Antibody Fv design against Richelia ferredoxin

An aspartate sits at the heart of this site on ferredoxin from Richelia, with a leucine beside it and more acidic residues nearby. The starting antibody Fv meets it with a heavy-chain arginine and lysine.

Target: MSNINFINEKKEVVAATGANLRQKAIENGVGIYKIFGKMMNCSGCGQCGTCAVEILDGIENLSSPTEAENRLLRKKPANFRLACQTLVNGSVDVVTKP

Starting design: VH: QVQLLESGAELARPGASVKLSCKASGYSFTYYEMQWVRQRPGQGLEWIGAIDPENGDTRYSQKFKGKATLTADTSSSTASMQLSSLASEDSAVYYCARGITLLKYWGQGTSVTVSS VL: DIQMTQSPSSLSASLGGKVTITCKANQDINKRIAWYQHKPGKGPRLLIYYADYLNSGISSRFSGSGSGRDYSFSISNLEPEDAATYYCLQYYDLPHTFGGGTKLEIK

Backbone model:
Amino acid sequence: MSNINFINEKKEVVAATGANLRQKAIENGVGIYKIFGKMMNCSGCGQCGTCAVEILDGIENLSSPTEAENRLLRKKPANFRLACQTLVNGSVDVVTKP
Amino acid sequence: QVQLLESGAELARPGASVKLSCKASGYSFTYYEMQWVRQRPGQGLEWIGAIDPENGDTRYSQKFKGKATLTADTSSSTASMQLSSLASEDSAVYYCARGITLLKYWGQGTSVTVSS
Amino acid sequence: DIQMTQSPSSLSASLGGKVTITCKANQDINKRIAWYQHKPGKGPRLLIYYADYLNSGISSRFSGSGSGRDYSFSISNLEPEDAATYYCLQYYDLPHTFGGGTKLEIK
């Protein structure tokens, strides 16, 4: 089991290994989209970059960045991920709406 | 447990160079940047720069460009900083710290003393 | 570069008391501020990050607050071990910059 710590929301979510970060945020009432992203997102398909999150600890516990992430986040710090593209395999500290 | 173990104290003459090391353990070395910070006697903390050990990319504070050179050796999980053309104002304690943005784990510090 | 103005530069307080330290940034840093305790001969210890999030293993006597440009850090129920220098650090943009520090003495 993995702990997903949503720093901004001060919420800790327990997840099975391999859980999708976007899905776990939504299931637990953690908003991951800014206002425009709520209206213009791709519903988790990895096409738009609106589900970006910042990882403060536990990067090694996440699935490898996807090609979509490499393209959409190429100008962001290396600790940014797309929640819809990220599987959680251990404990992680996540800042939403960075 | 994440641990950053820095090399021992250095005593150097003006104009010399020193190389400080920071050996990392307890995490996957290439997943985080290593950053460097100094504290001169009686002064606060100053950011020097950062290195990404995955690809060797570096960033430097403008003040330390030409003074500091950061390297990383993934086979030994060790980040290093070379300080060149040492002067008395380079006497300080030098810290390594792990993080891409948040500096969560820190080494114990390496004292560098430059005296003629 | 982002400037962090930390105050006060020093203070003295009694056991069991409470102190508050402030840092003001010269621009919005969106809660990307960390607070460290620093004792001679040791590396800085992370206490609070993201303005108000308590680092794992840190006593709840430490707290933080703030947003935008204005941030505060407090220690309640002061203990002798709290004597140290405290720093804020903004990690919003490079170069990362520290506040000037606050030396806390316990009477």

All structures and shifts in binding described here are computed, and none has been checked by experiment. Numbering runs sequentially along each chain, not by an antibody scheme.

Step 1. The predicted verdict on heavy-chain Ser28→Asn + Tyr32→His + light-chain Tyr50→Leu is strongly detrimental. In the parent sequence, the best design so far, heavy-chain Tyr32 hydrogen-bonds to target Asp57, Glu60 and the backbone of Gly58 and Ile59. Heavy-chain Ser28 grazes target Glu60, and light-chain Tyr50 lies against target Ile7, Asn8 and Val95. The variant cannot be placed reliably, so losing the heavy-chain tyrosine's bonds is only a plausible cause.

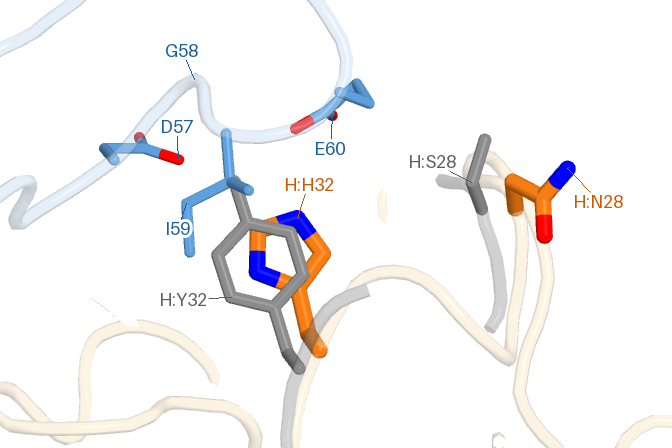
Heavy-chain Tyr32→His + Ser28→Asn laid onto the parent pose, with old side chains gray, new ones orange, and target Asp57 through Glu60 blue. The close-ups each come from a single predicted structure, whose polar contacts are dashed; some don't hold up in repeat predictions, and the text doesn't count them.

Step 2. Against the target, heavy-chain Ser28→Gly + light-chain Tyr50→Leu is predicted to outperform the parent sequence. The glycine backbone hydrogen-bonds to target Glu60, perhaps because the loop bends more freely. The leucine still covers target Ile7, Asn8 and Val95, although light-chain Tyr49 loses its hydrogen bond to target Asp93. Both changes carry forward, their separate effects unknown.

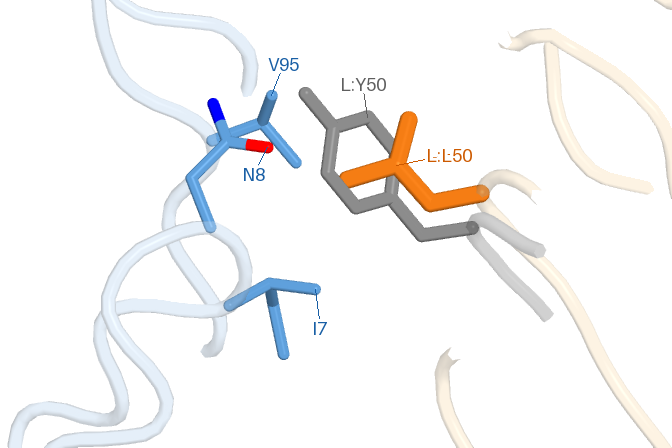
Light-chain Tyr50→Leu beside target Ile7, Asn8 and Val95.

Step 3. With heavy-chain Tyr27→His in place, predicted binding is much weaker. The tyrosine only brushes target Glu60, and the variant has no dependable pose, so contacts do not explain the loss. A larger, less polar ring may be needed to support CDR-H1.

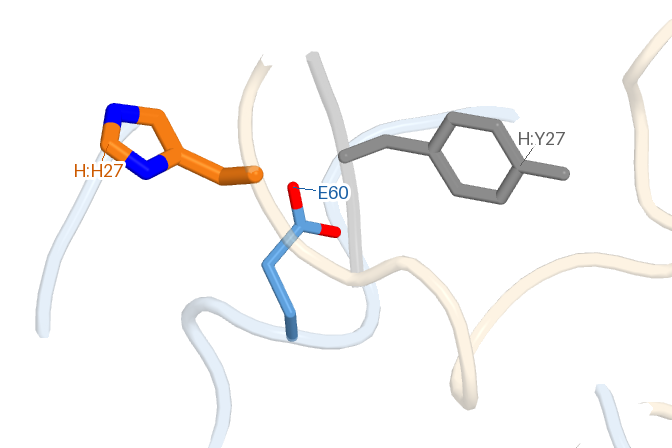
Heavy-chain Tyr27→His near target Glu60.

Step 4. The changes are heavy-chain Tyr31→Phe + light-chain Leu50→Tyr + Tyr91→Phe, and the modelled hold is tighter. The restored tyrosine keeps the leucine's contacts, reaches target Leu56 and hydrogen-bonds to target Asn8. Heavy-chain Phe31 rests on target Ile59 and Glu60 as its predecessor did, while light-chain Phe91 newly grazes target Leu56. Light-chain Tyr49 regains its bond to target Asp93, though heavy-chain Gly28 and Thr101 lose theirs to target Glu60 and Glu54. All three changes carry forward as a group.

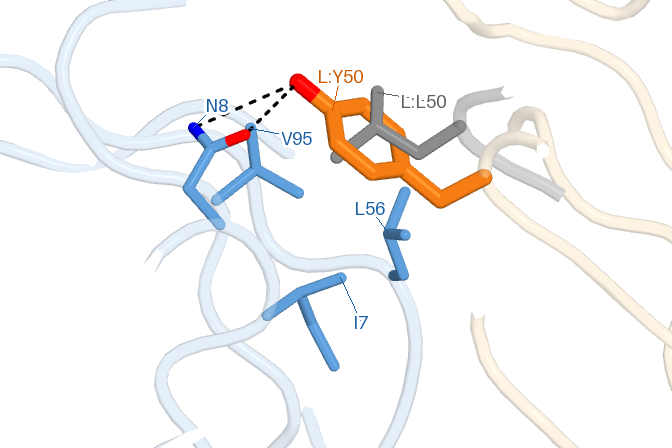
Light-chain Leu50→Tyr among target Ile7, Asn8, Leu56 and Val95.

Step 5. Heavy-chain Tyr27→Phe + Leu102→Phe is computed to be detrimental. Position 27 still only skims target Glu60, while the new ring at 102 presses more fully on target Leu56. However, heavy-chain Lys104 loses its packing against target Asp57 and its salt bridge to target Asp93, suggesting that extra bulk disturbs CDR-H3.

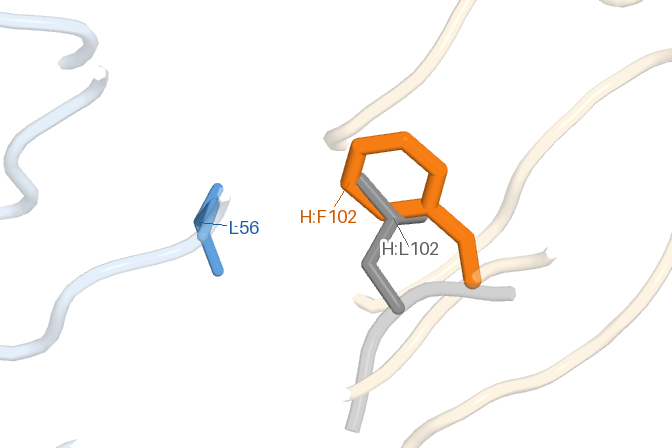
Heavy-chain Leu102→Phe next to target Leu56.

Step 6. Heavy-chain Phe31→Tyr + Tyr32→Trp + light-chain Tyr49→Leu is predicted to perform on par with the parent sequence, which stays. Tryptophan spreads onto target Leu56 and Asp57 but hydrogen-bonds only to Glu60, and heavy-chain position 31 packs as before. The leucine trades contact with target Leu56 and Asp93 for Ile7. Added packing and bonds recovered elsewhere may offset the losses.

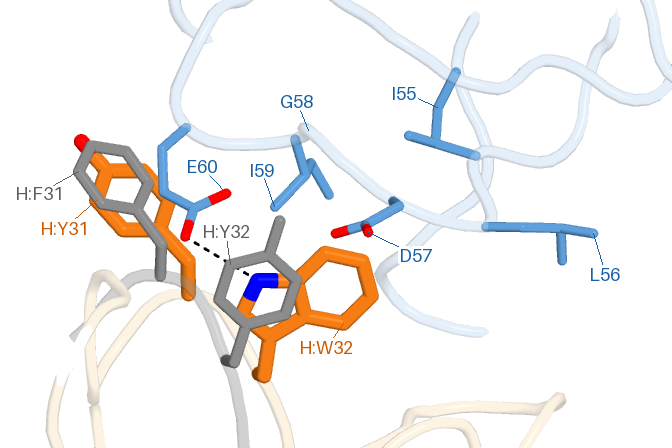
Heavy-chain Tyr32→Trp + Phe31→Tyr along target Ile55 through Glu60.

Step 7. With heavy-chain Glu54→Lys in place, binding is predicted to be stronger. Neither side chain makes lasting contact with the target from this CDR-H2 position. A likely explanation is longer-range electrostatics, since replacing a negative charge with a positive one should suit an acidic surface. The lysine carries forward.

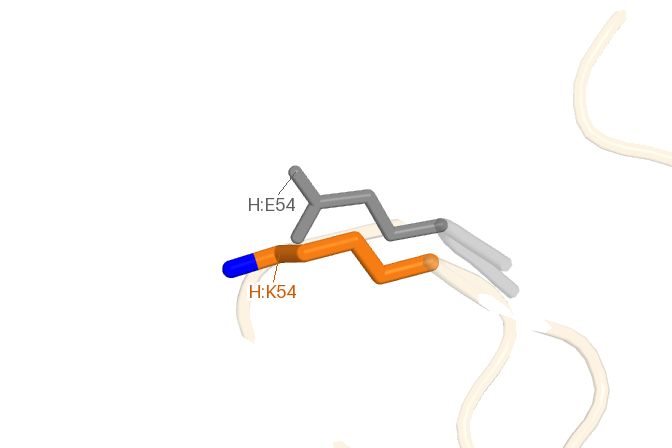
Heavy-chain Glu54→Lys, with no target residue near enough to draw.

Step 8. For heavy-chain Leu102→Lys + light-chain Tyr50→Leu + Phe91→Arg, the computed hold is far looser. The lysine forms salt bridges with target Asp57 and Asp93, but the leucine gives up the tyrosine's bond to target Asn8 and scarcely reaches Ile7, Leu56 and Val95. The arginine finds no steady target partner, and heavy-chain Thr101 loses its bond to target Asn79. New charge pairs apparently cannot repay these costs.

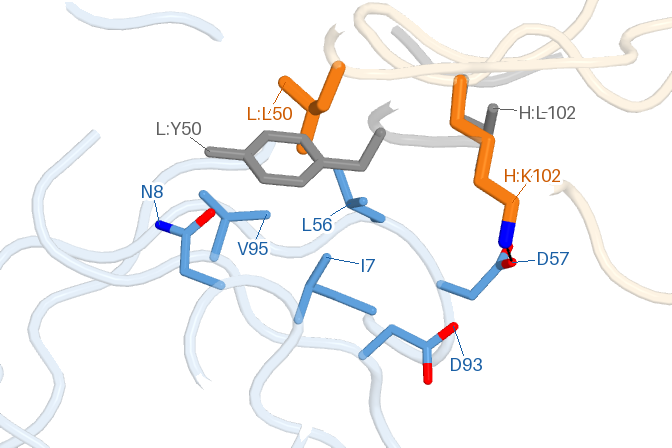
Light-chain Tyr50→Leu + heavy-chain Leu102→Lys with target Ile7, Asn8, Leu56, Asp57, Asp93 and Val95.

Step 9. The prediction for heavy-chain Thr101→Lys + Leu102→Ala + light-chain Tyr49→Leu is sharply unfavorable. Lysine leans on target Leu56 instead of bonding to Asn79, alanine loses a faint touch on target Leu56, and the new leucine meets target Ile7 in place of Leu56 and Asp93. Light-chain Tyr50 also lets go of target Asn8. The lost hydrogen bonds probably add up.

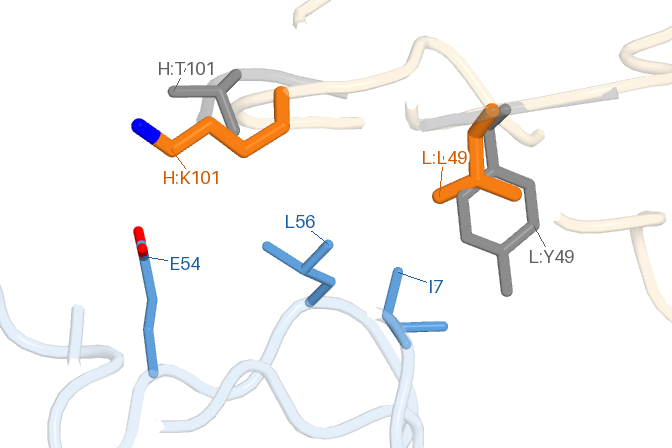
Heavy-chain Thr101→Lys + light-chain Tyr49→Leu near target Ile7, Glu54 and Leu56, with the parent laid onto the new pose.

Step 10. Light-chain Phe91→Tyr is expected to perform worse than the parent sequence. Either ring just grazes target Leu56, and contacts elsewhere increase, so they do not account for the result. The hydroxyl may be costly to bury at this CDR-L3 position.

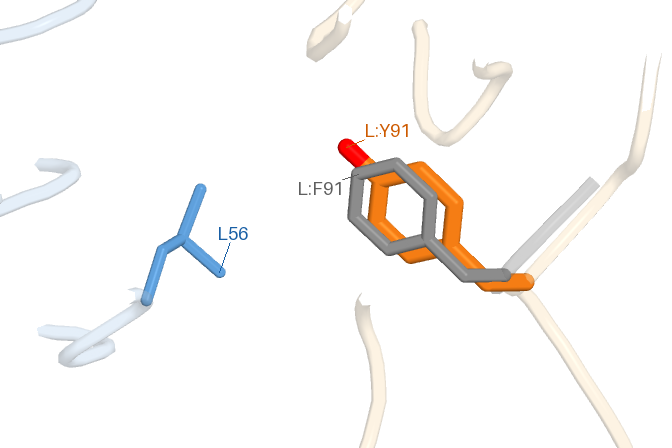
Light-chain Phe91→Tyr near target Leu56.

Step 11. With heavy-chain Thr101→Arg, modelled binding is about the same. The hydrogen bond to target Asn79 gives way to a salt bridge with target Glu54 and packing against Glu54, Pro77 and Asn79. Heavy-chain Phe31 meanwhile slips off target Ile59. The trade appears even, and threonine stays.

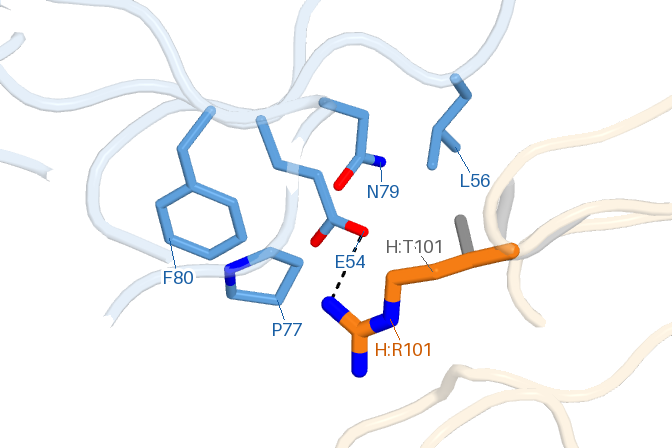
Heavy-chain Thr101→Arg with target Glu54, Leu56, Pro77, Asn79 and Phe80.

Step 12. The change is light-chain Ile33→Leu, and the predicted hold is neither tighter nor looser. Neither of these similar hydrophobic residues engages the target from CDR-L1. Isoleucine stays.

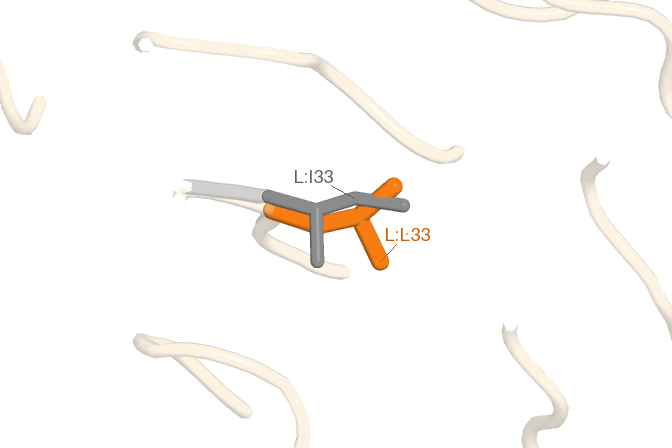
Light-chain Ile33→Leu, with no target residue in drawing range.

Step 13. The computed verdict on heavy-chain Phe31→Leu + Arg98→Asn is severely detrimental. Leucine keeps contact with target Glu60 but not Ile59, and the short, neutral asparagine cannot replace arginine's salt bridge to target Asp57. Heavy-chain Tyr32 and Lys104 also lose their links to target Asp57 and Asp93, respectively. The arginine may organize this polar cluster, though its effect is not isolated.

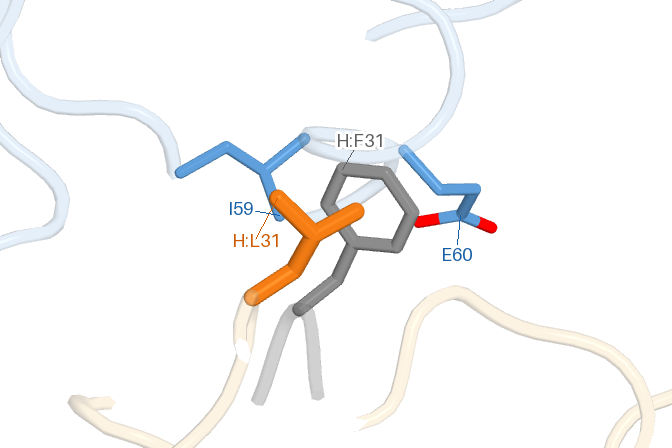
Heavy-chain Phe31→Leu beside target Ile59 and Glu60.

Step 14. Heavy-chain Gly28→Ser + Phe31→Tyr + Lys54→Glu is predicted to fare worse than the parent sequence. Contacts offer no explanation: either ring covers target Ile59 and Glu60, and the other positions have no steady partner. Restoring a negative charge may contribute, consistent with step 7.

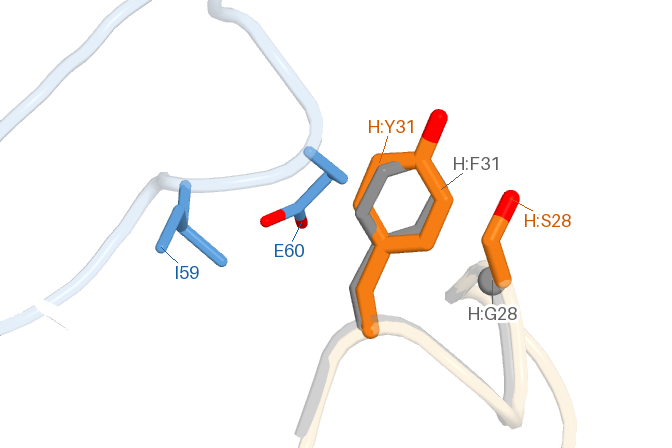
Heavy-chain Phe31→Tyr + Gly28→Ser with target Ile59 and Glu60.

Step 15. With heavy-chain Tyr32→Phe in place, expected binding is far weaker. The ring still sits on target Ile59 and Glu60, but the hydrogen bonds to target Asp57, Glu60 and the Gly58 and Ile59 backbone vanish. Heavy-chain Lys104 also loses its bridge to target Asp93. Since only a hydroxyl is removed, its bonding appears central here.

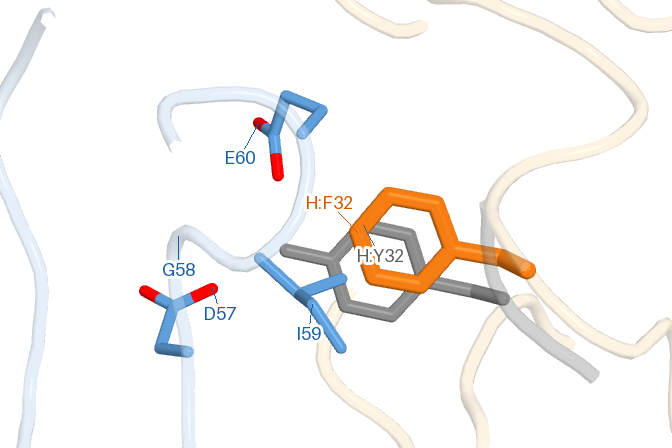
Heavy-chain Tyr32→Phe facing target Asp57 through Glu60.

Step 16. The change is heavy-chain Tyr27→Phe, and the modelled hold is tighter. Both rings merely brush target Glu60, so the benefit is probably indirect. Heavy-chain Gly28 regains its backbone bond to target Glu60, heavy-chain Ile100 shifts from target Ala78 to Ile59, and light-chain Tyr53 reaches target Lys10. In exchange, heavy-chain Phe31 leaves target Ile59 and heavy-chain Tyr32 loses its bond to target Asp57. The change is kept, and it points to heavy-chain Leu102→Phe as the liability in step 5.

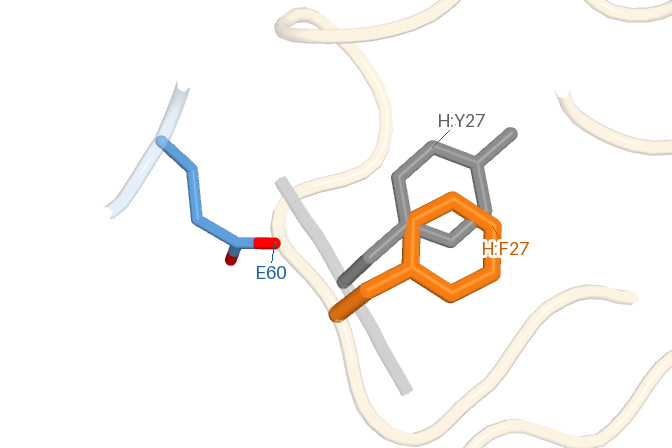
Heavy-chain Tyr27→Phe near target Glu60.

The best design overall comes from step 16 and is predicted to bind far better than the start. It carries heavy-chain Tyr27→Phe + Ser28→Gly + Tyr31→Phe + Glu54→Lys + light-chain Tyr91→Phe.

Final design: VH: QVQLLESGAELARPGASVKLSCKASGFGFTFYEMQWVRQRPGQGLEWIGAIDPKNGDTRYSQKFKGKATLTADTSSSTASMQLSSLASEDSAVYYCARGITLLKYWGQGTSVTVSS VL: DIQMTQSPSSLSASLGGKVTITCKANQDINKRIAWYQHKPGKGPRLLIYYADYLNSGISSRFSGSGSGRDYSFSISNLEPEDAATYYCLQFYDLPHTFGGGTKLEIK

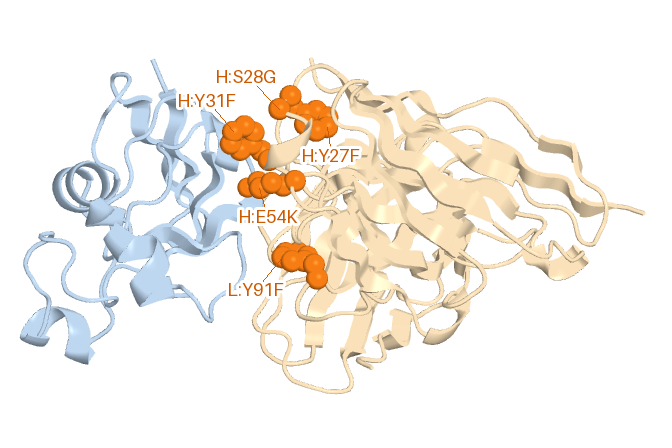
The final complex, with the target pale blue, the binder pale orange, and side chains that differ from the start as orange spheres.

The predictions favor a binder that meets the target's acidic stretch with hydrogen bonds and well-placed positive charge. Heavy-chain Tyr32 bonds to target Gly58 through Glu60, heavy-chain Arg98 and Lys104 pair with target Asp57, and that lysine also reaches target Asp93. Light-chain Tyr49 and Tyr50 cover the hydrophobic patch of target Ile7, Leu56 and Val95 while bonding to Asp93 and Asn8. Light-chain Arg32 and Asp52, never varied, pair with target Glu54 and Lys10.

Around this core, the predictions prefer phenylalanine at heavy-chain 27 and light-chain 91, and lysine over glutamate at heavy-chain 54. They argue against histidine at heavy-chain 27 and phenylalanine at heavy-chain 32. Less certainly, because other changes came along, they disfavor replacing heavy-chain Arg98 or Leu102. Extra positive charge within the interface brings no predicted gain in variants that also give up existing hydrogen bonds.